# Tuning a nanobody against a DUF3168 domain-containing protein

The surface this nanobody covered on its target, a DUF3168 domain-containing protein, consisted mostly of β-strands and their adjoining loops. It mixed leucines with small polar side chains and scattered charges.

Target sequence: MIPPVYSLLSTPAVTALVGTRIWQDEADAQPAGDYIVWSLLTAVPENNLSQLPPGDKCSISVDVFAETEQRRQKITQAARAAIEAHGYVLNLQSLGRETDTRLWRMSFDADLFYHR

Starting nanobody: QVQLVESGGGLVQAGGSLRLSCAASESISSFSSMGWFRQAPGPEREFVATINIRRGYAYYRNSVKGRFTISRDNAKNTVYLQMNNMKPEDTAVYYCAAGREGEWKEDSENTYWGQGTQVTVSS

In silico complex, binder last:
């Protein structure tokens, strides 16, 4: 079961910064401003037998794209706060600026625990 | 002192493939993440791909998604970058990096960098 990640991220603090620009997997081709993309995570296998999925746990990645470093930081802080109400934030990565879009990127993972 | 040694770079025609390897001088399980960054003449190093070592999750810059695959082999203390359908814009020096935290700054005390390996894609 996929948690309602869009609703979870759509706190007043986040929407004040990115509006409704919160997408799963892919953003629109020409976003009108700073935005968030999230995805379900699938682990890259190693030779381990880890078979027992926890019941209502889901792992996602969250990527923040912003025109400035300052806005990237503000959006990241707001998105983390939204997520930390419902799970754990992990693996925060400052990924610099993408040369083709000139957007600053921050990535983090989240383990979410949710009701069905 | 952590050492990272890249190999597998070289010249390839557009549409071709290369596989980069990065061997670490200590167990890669001691890092939180490893990855690949690249630097063409002029611009700063840019993110290409990272992998969380413990959890196995991989992350890619958008322009390489679907073409590049990062993987790890804990037993060999090695991370790989398989680069398929290569394009001239992929031409750069590719650097292996390893971090104990999620900070990928060139001057961070918690990030280790290899010497780089040249990748050149001819049209």
């Amino acid at each position: 079961m996929i948690p309602p990640v869009y609703s979870l991220l759509s706190t007043p603090a986040v929407t004040a910064l990115v509006g409704t620009r919160i997408w799963q997997d892919e953003a629109d081709a020409q976003p009108a401003g700073d935005y968030i993309v999230w995805s379900l995570l699938t682990a890259v296998p190693e030779n381990n037998l880890s078979q027992l999925p926890p019941g209502d746990k889901c792992s996602i990645s969250v990527d923040v794209f912003a025109e400035t470093e300052q806005r990237r930081q503000k959006i990241t802080q707001a998105a983390r706060a939204a997520i930390e109400a419902h799970g754990y934030v992990l693996n925060l990565q400052s990924l610099g600026r993408e040369t083709d879009t000139r957007l600053w990127r921050m990535s983090f993972d989240a383990d979410l625990f949710y009701h069905r | 002192q952590v050492q990272l040694v890249e190999s597998g770079g070289g010249l390839v025609q557009a549409g071709g493939s290369l596989r980069l390897s990065c061997a670490a001088s200590e167990s890669i399980s001691s890092f939180s993440s490893m990855g690949w960054f690249r630097q063409a003449p002029g611009p700063e190093r840019e993110f290409v791909a990272t992998i969380n070592i413990r959890r196995g999750y991989a992350y890619y810059r958008n322009s390489v998604k679907g073409r590049f695959t990062i993987s790890r082999d804990n037993a060999k203390n090695t991370v790989y970058l398989q680069m398929n359908n290569m394009k001239p814009e992929d031409t750069a020096v590719y650097y292996c990096a390893a971090g104990r935290e999620g900070e990928w700054k060139e001057d961070s005390e918690n990030t280790y960098w290899g010497q780089g390996t040249q990748v050149t894609v001819s049209s």

Every structure and outcome here came from computational prediction, not from measurement. Each trial was compared with the parent, meaning the best design up to that point. Residues are numbered sequentially along each chain, not by an antibody scheme.

## Trial 1: G56L

G56L, in CDR2, was predicted to destabilize the complex severely. The glycine had shared a backbone hydrogen bond with target V44, whereas the leucine variant could not be placed reliably. The loop may have needed glycine's small size or its freedom to adopt unusual backbone angles.

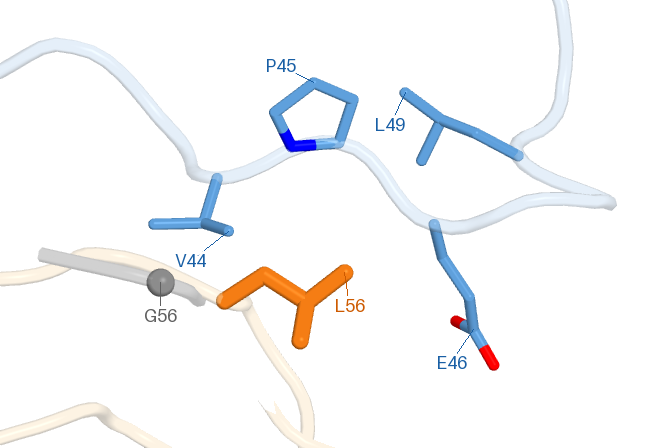
G56L near target V44, P45 and E46, with the old side chain in gray, the new one in orange and target residues in blue. The close-ups each come from a single predicted structure, whose polar contacts are dashed; the text counts only contacts that most of the models share.

## Trial 2: R55E and Y59R

The CDR2 pair R55E and Y59R came out behind in the prediction. R55 had formed a salt bridge with target D111, and Y59 had hydrogen-bonded to target N91 and D109. The variant's binding geometry was uncertain. Glutamate might have been repelled by D111, but either substitution could have been responsible.

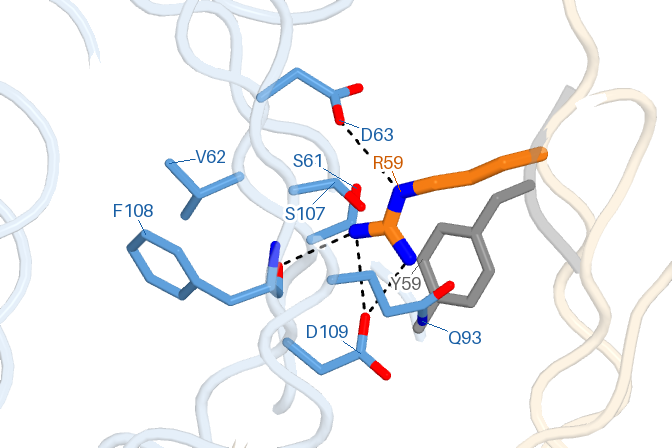
Y59R beside target S61, Q93, S107 and D109.

## Trial 3: Y59H

Y59H was predicted to bind better, and this design became the parent. The smaller ring kept the hydrogen bond to target D109 but gave up the one to N91. Nearby, binder T50 gained packing against target Q93, while other contacts disappeared, including the backbone bond from binder G56 to target V44. Histidine may have let CDR2 settle differently, though the contacts do not clearly explain the gain.

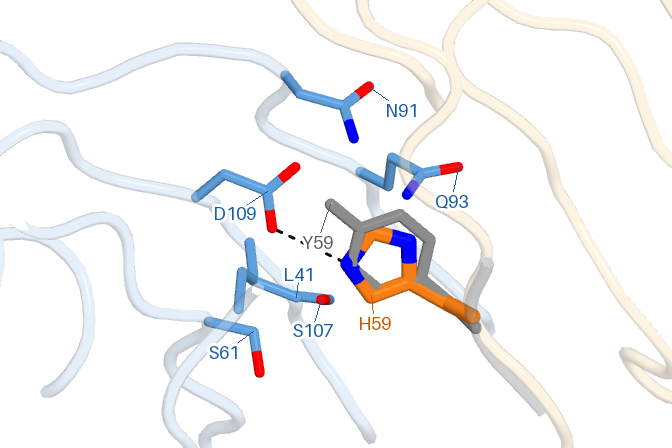
Y59H among target N91, Q93, S107 and D109.

## Trial 4: W104P

In CDR3, W104P was predicted to be strongly deleterious. The parent's tryptophan had rested against target Q93, with its backbone hydrogen-bonded to that of target S94. No convincing complex emerged for the variant. Proline has no amide hydrogen and restricts the backbone, so it probably disrupted pairing with the target strand.

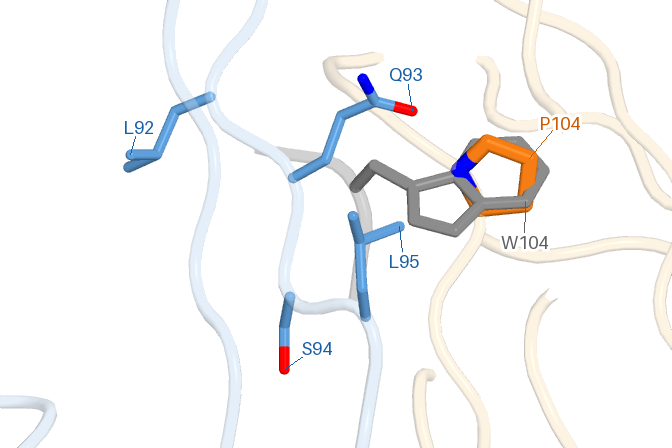
W104P overlaid on the parent's pose, alongside target L92, Q93, S94 and L95.

## Trial 5: R55H

The CDR2 variant R55H was predicted to bind worse. Arginine had reached target D111, despite sitting near the positive charge of target K57. Histidine lay against target L90 instead. Because histidine is mostly neutral, it would ease that repulsion, but losing the salt bridge apparently mattered more.

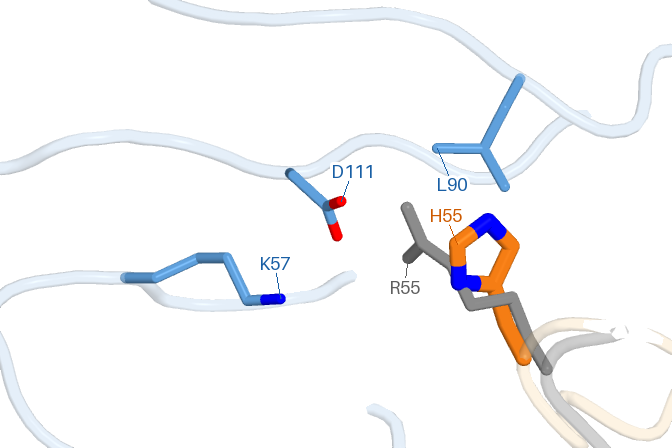
R55H with target K57, L90 and D111.

## Trial 6: N52K

N52K, also in CDR2, came out far behind in the prediction. The asparagine had nestled against target N91 and hydrogen-bonded to it. With lysine, the nanobody had no dependable placement. A long, charged side chain was probably a poor match for this close contact between two short, neutral ones.

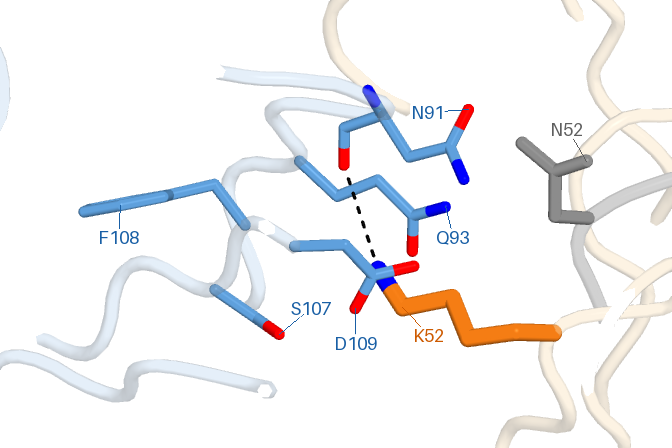
N52K near target N91, Q93 and D109.

## Trial 7: R55L

R55L was predicted to destabilize the complex greatly. Leucine could not replace arginine's salt bridge to target D111, and the binding arrangement became unclear. Every replacement tried here had removed arginine's positive charge and fallen behind, suggesting that this part of CDR2 benefited from pairing with the aspartate.

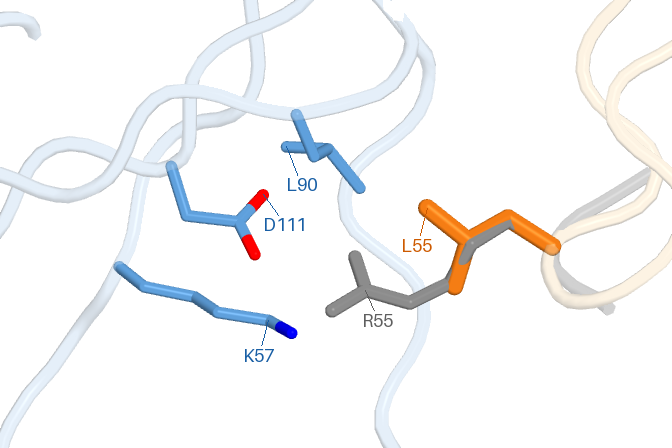
R55L superimposed on the parent's pose, near target K57, L90 and D111.

## Trial 8: S33K and K105Y

With S33K in CDR1 and K105Y in CDR3, the nanobody was predicted to bind much worse. S33 had hydrogen-bonded to target N91, and K105 had leaned on target S94. The new complex was too uncertain to read contacts from. Both substitutions added bulk beside the same stretch of target, so either might have crowded it.

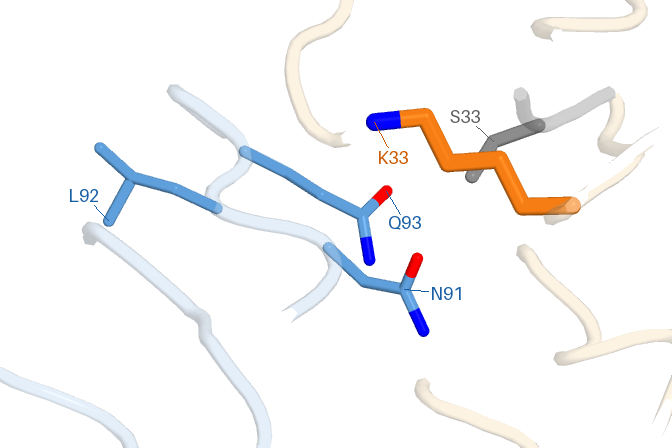
S33K next to target N91, L92 and Q93.

## Trial 9: Y57I

Y57I, in CDR2, was predicted to be deleterious. Tyrosine had covered target L41, S59 and D109 and hydrogen-bonded to S59. Isoleucine still touched L41 and D109 but lost S59 entirely. This partly polar patch seemed to suit a broad ring with a hydroxyl better than a shorter hydrocarbon.

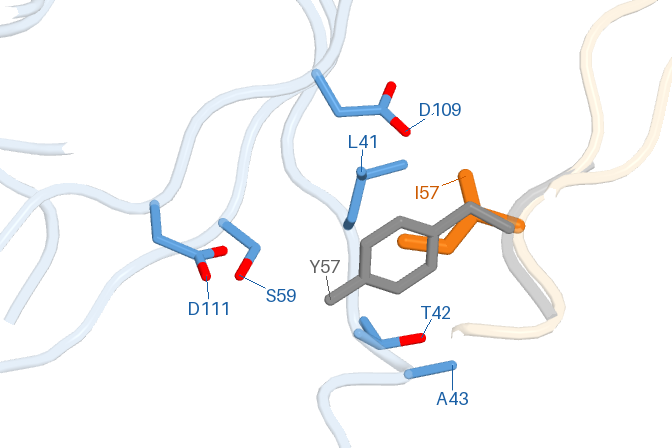
Y57I beside target L41, A43, S59 and D109.

## Trial 10: T50P

The prediction put T50P, at the start of CDR2, far behind the parent. Threonine had both touched and hydrogen-bonded to target Q93, and the variant found no well-defined position on the target. Proline removed the hydroxyl and may also have distorted the strand leading into the loop.

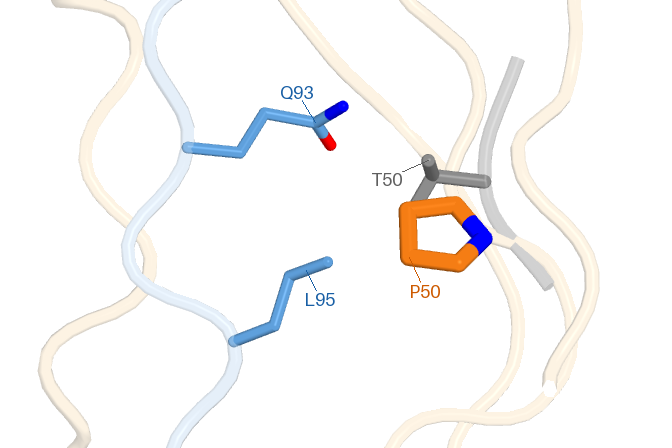
T50P laid onto the parent's pose, with target Q93 and L95.

## Trial 11: W104F and E106P

Together, the CDR3 substitutions W104F and E106P were predicted to destabilize the complex. Phenylalanine preserved the backbone bond to target S94 but lost tryptophan's packing against Q93. Binder position 106 made no consistent target contact before or after. The cost could have come from the smaller ring, a loop stiffened by proline, or both.

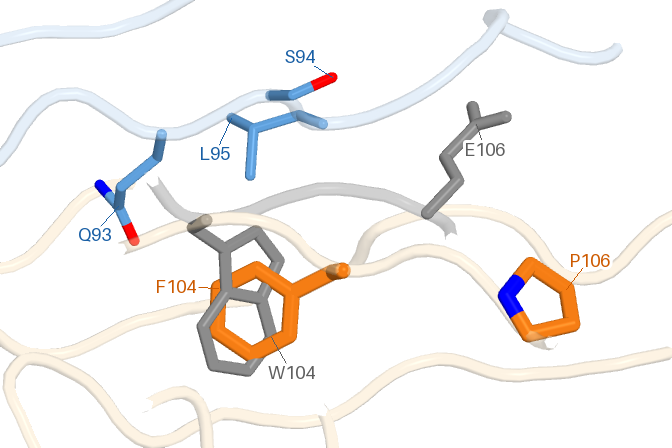
W104F and E106P near target Q93, S94 and L95, with the parent overlaid on the new pose.

## Trial 12: T50Y and E103I

T50Y in CDR2 and E103I in CDR3 were together predicted to stabilize the complex substantially, and both were carried forward. Where threonine had contacted only target Q93, tyrosine spread across Q93, L95 and S107 and hydrogen-bonded to S107. Binder position 103 exchanged packing against target L92 for hydrogen bonds from its backbone to target Q93 and S94.

Other contacts shifted too. Binder S33 switched its hydrogen bond from target N91 to Q93, and binder W104 gained packing against target L92 and S94. Fuller coverage by the ring and better backbone pairing may both have helped, but neither substitution was tested alone.

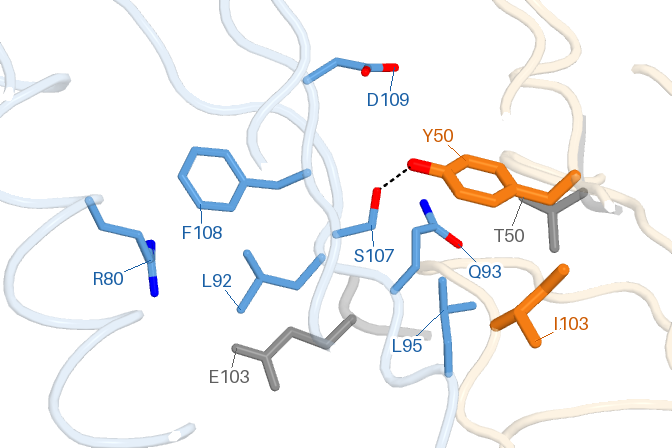
T50Y and E103I with target L92, Q93, L95 and S107.

## Trial 13: S32R and Y50H

Combining S32R in CDR1 with Y50H was predicted to be highly deleterious. S32 had only grazed target N91, while Y50 had spanned target Q93, L95 and S107. The variant gave no trustworthy binding geometry. Histidine may have been too short to cover that patch, or arginine too large for its site.

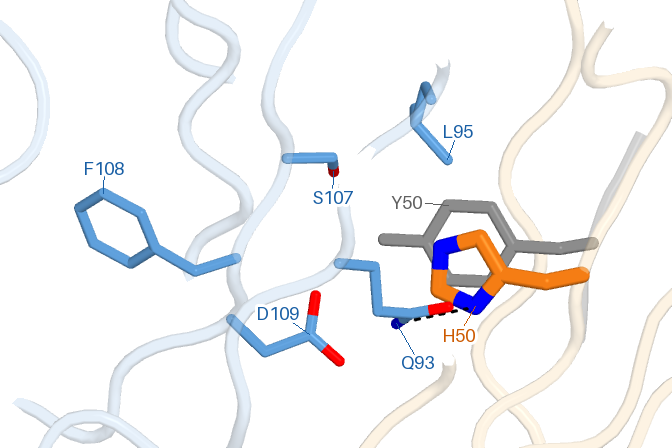
Y50H near target Q93, L95 and S107.

## Trial 14: Y57R and E106I

The design with Y57R in CDR2 and E106I in CDR3 was predicted to bind far worse. In the parent, Y57 lay across target L41, A43, S59 and D109, and E106 now hydrogen-bonded to target S94. The variant's placement was unresolved. Losing either the aromatic ring or the polar glutamate could have contributed.

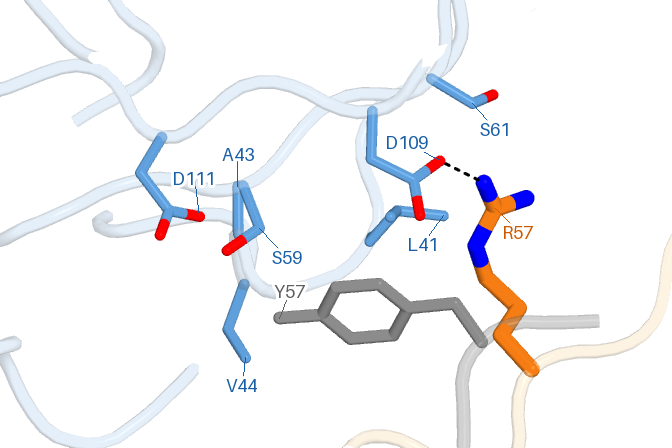
Y57R among target L41, A43, S59 and D109.

## Trial 15: S33G and Y50F

S33G with Y50F came out far behind in the prediction. Phenylalanine retained the packing against target Q93, L95 and S107 but lost the hydrogen bond to S107. Glycine merely brushed target Q93, to which serine had hydrogen-bonded. This suggested that at least one of the two hydroxyls mattered, although glycine might also have loosened CDR1.

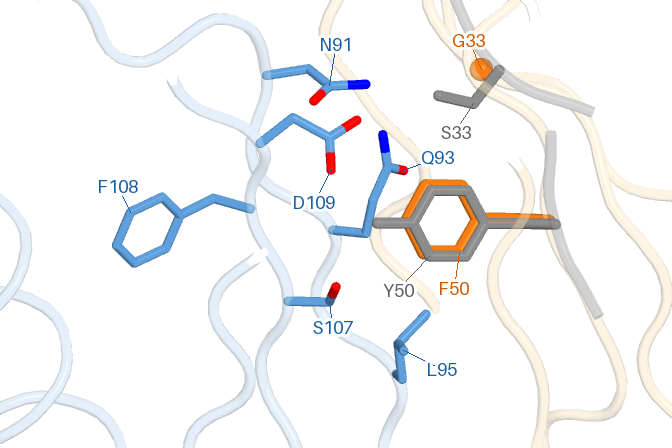
Y50F and S33G beside target N91, Q93, L95 and S107.

## Trial 16: K105L

K105L, in CDR3, was predicted to be neutral and was not kept. Like lysine, leucine paired its backbone with target S94 and lay against L95. A salt bridge appeared between binder E44 and target R102, without a clear net benefit. Position 105 seemed to contribute through its backbone and aliphatic carbons more than its charge.

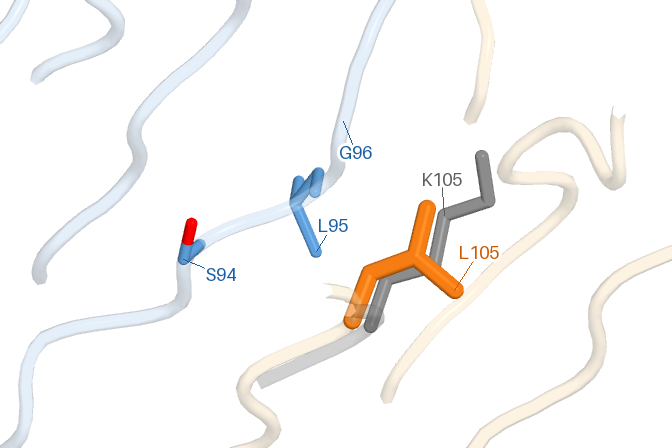
K105L alongside target S94, L95 and G96.

## The design with T50Y, Y59H and E103I

The best design came from trial 12 and carried T50Y, Y59H and E103I. It was predicted to bind far better than the starting nanobody, with a confidently modelled interface.

Final nanobody: QVQLVESGGGLVQAGGSLRLSCAASESISSFSSMGWFRQAPGPEREFVAYINIRRGYAHYRNSVKGRFTISRDNAKNTVYLQMNNMKPEDTAVYYCAAGREGIWKEDSENTYWGQGTQVTVSS

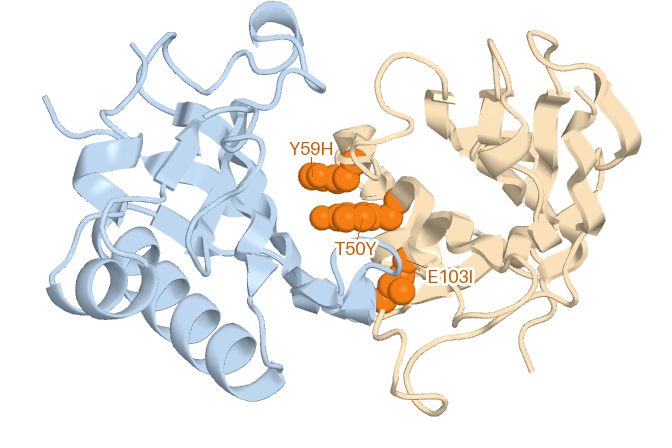
The whole final complex, with the target in pale blue, the nanobody in pale orange and the side chains changed by T50Y, Y59H and E103I as orange spheres.

## What this target wants from a binder

The predictions favored close engagement of the target strand from Q93 to L95. Binder positions 103 and 105 paired their backbones with target S94, while W104 supplied a large ring against target L92, S94 and M106. Either lysine or leucine served at binder position 105, and framework residues F37 and F47 added packing around target L95.

Elsewhere, the predictions favored rings that could also form hydrogen bonds: tyrosine at binder position 50 for target S107, tyrosine at 57 for target S59, and histidine at 59 for target D109. Arginine at binder position 55 complemented target D111, and the small, polar binder S33 reached target Q93. The evidence for S33, Y50 and I103 came from paired substitutions, so their individual contributions remained uncertain.

The predictions argued against proline at binder positions 50 and 104, leucine in place of G56, lysine in place of N52, and giving up the positive charge at 55. They also disfavored removing the hydroxyls of S33 and Y50 together, even when the ring's packing survived.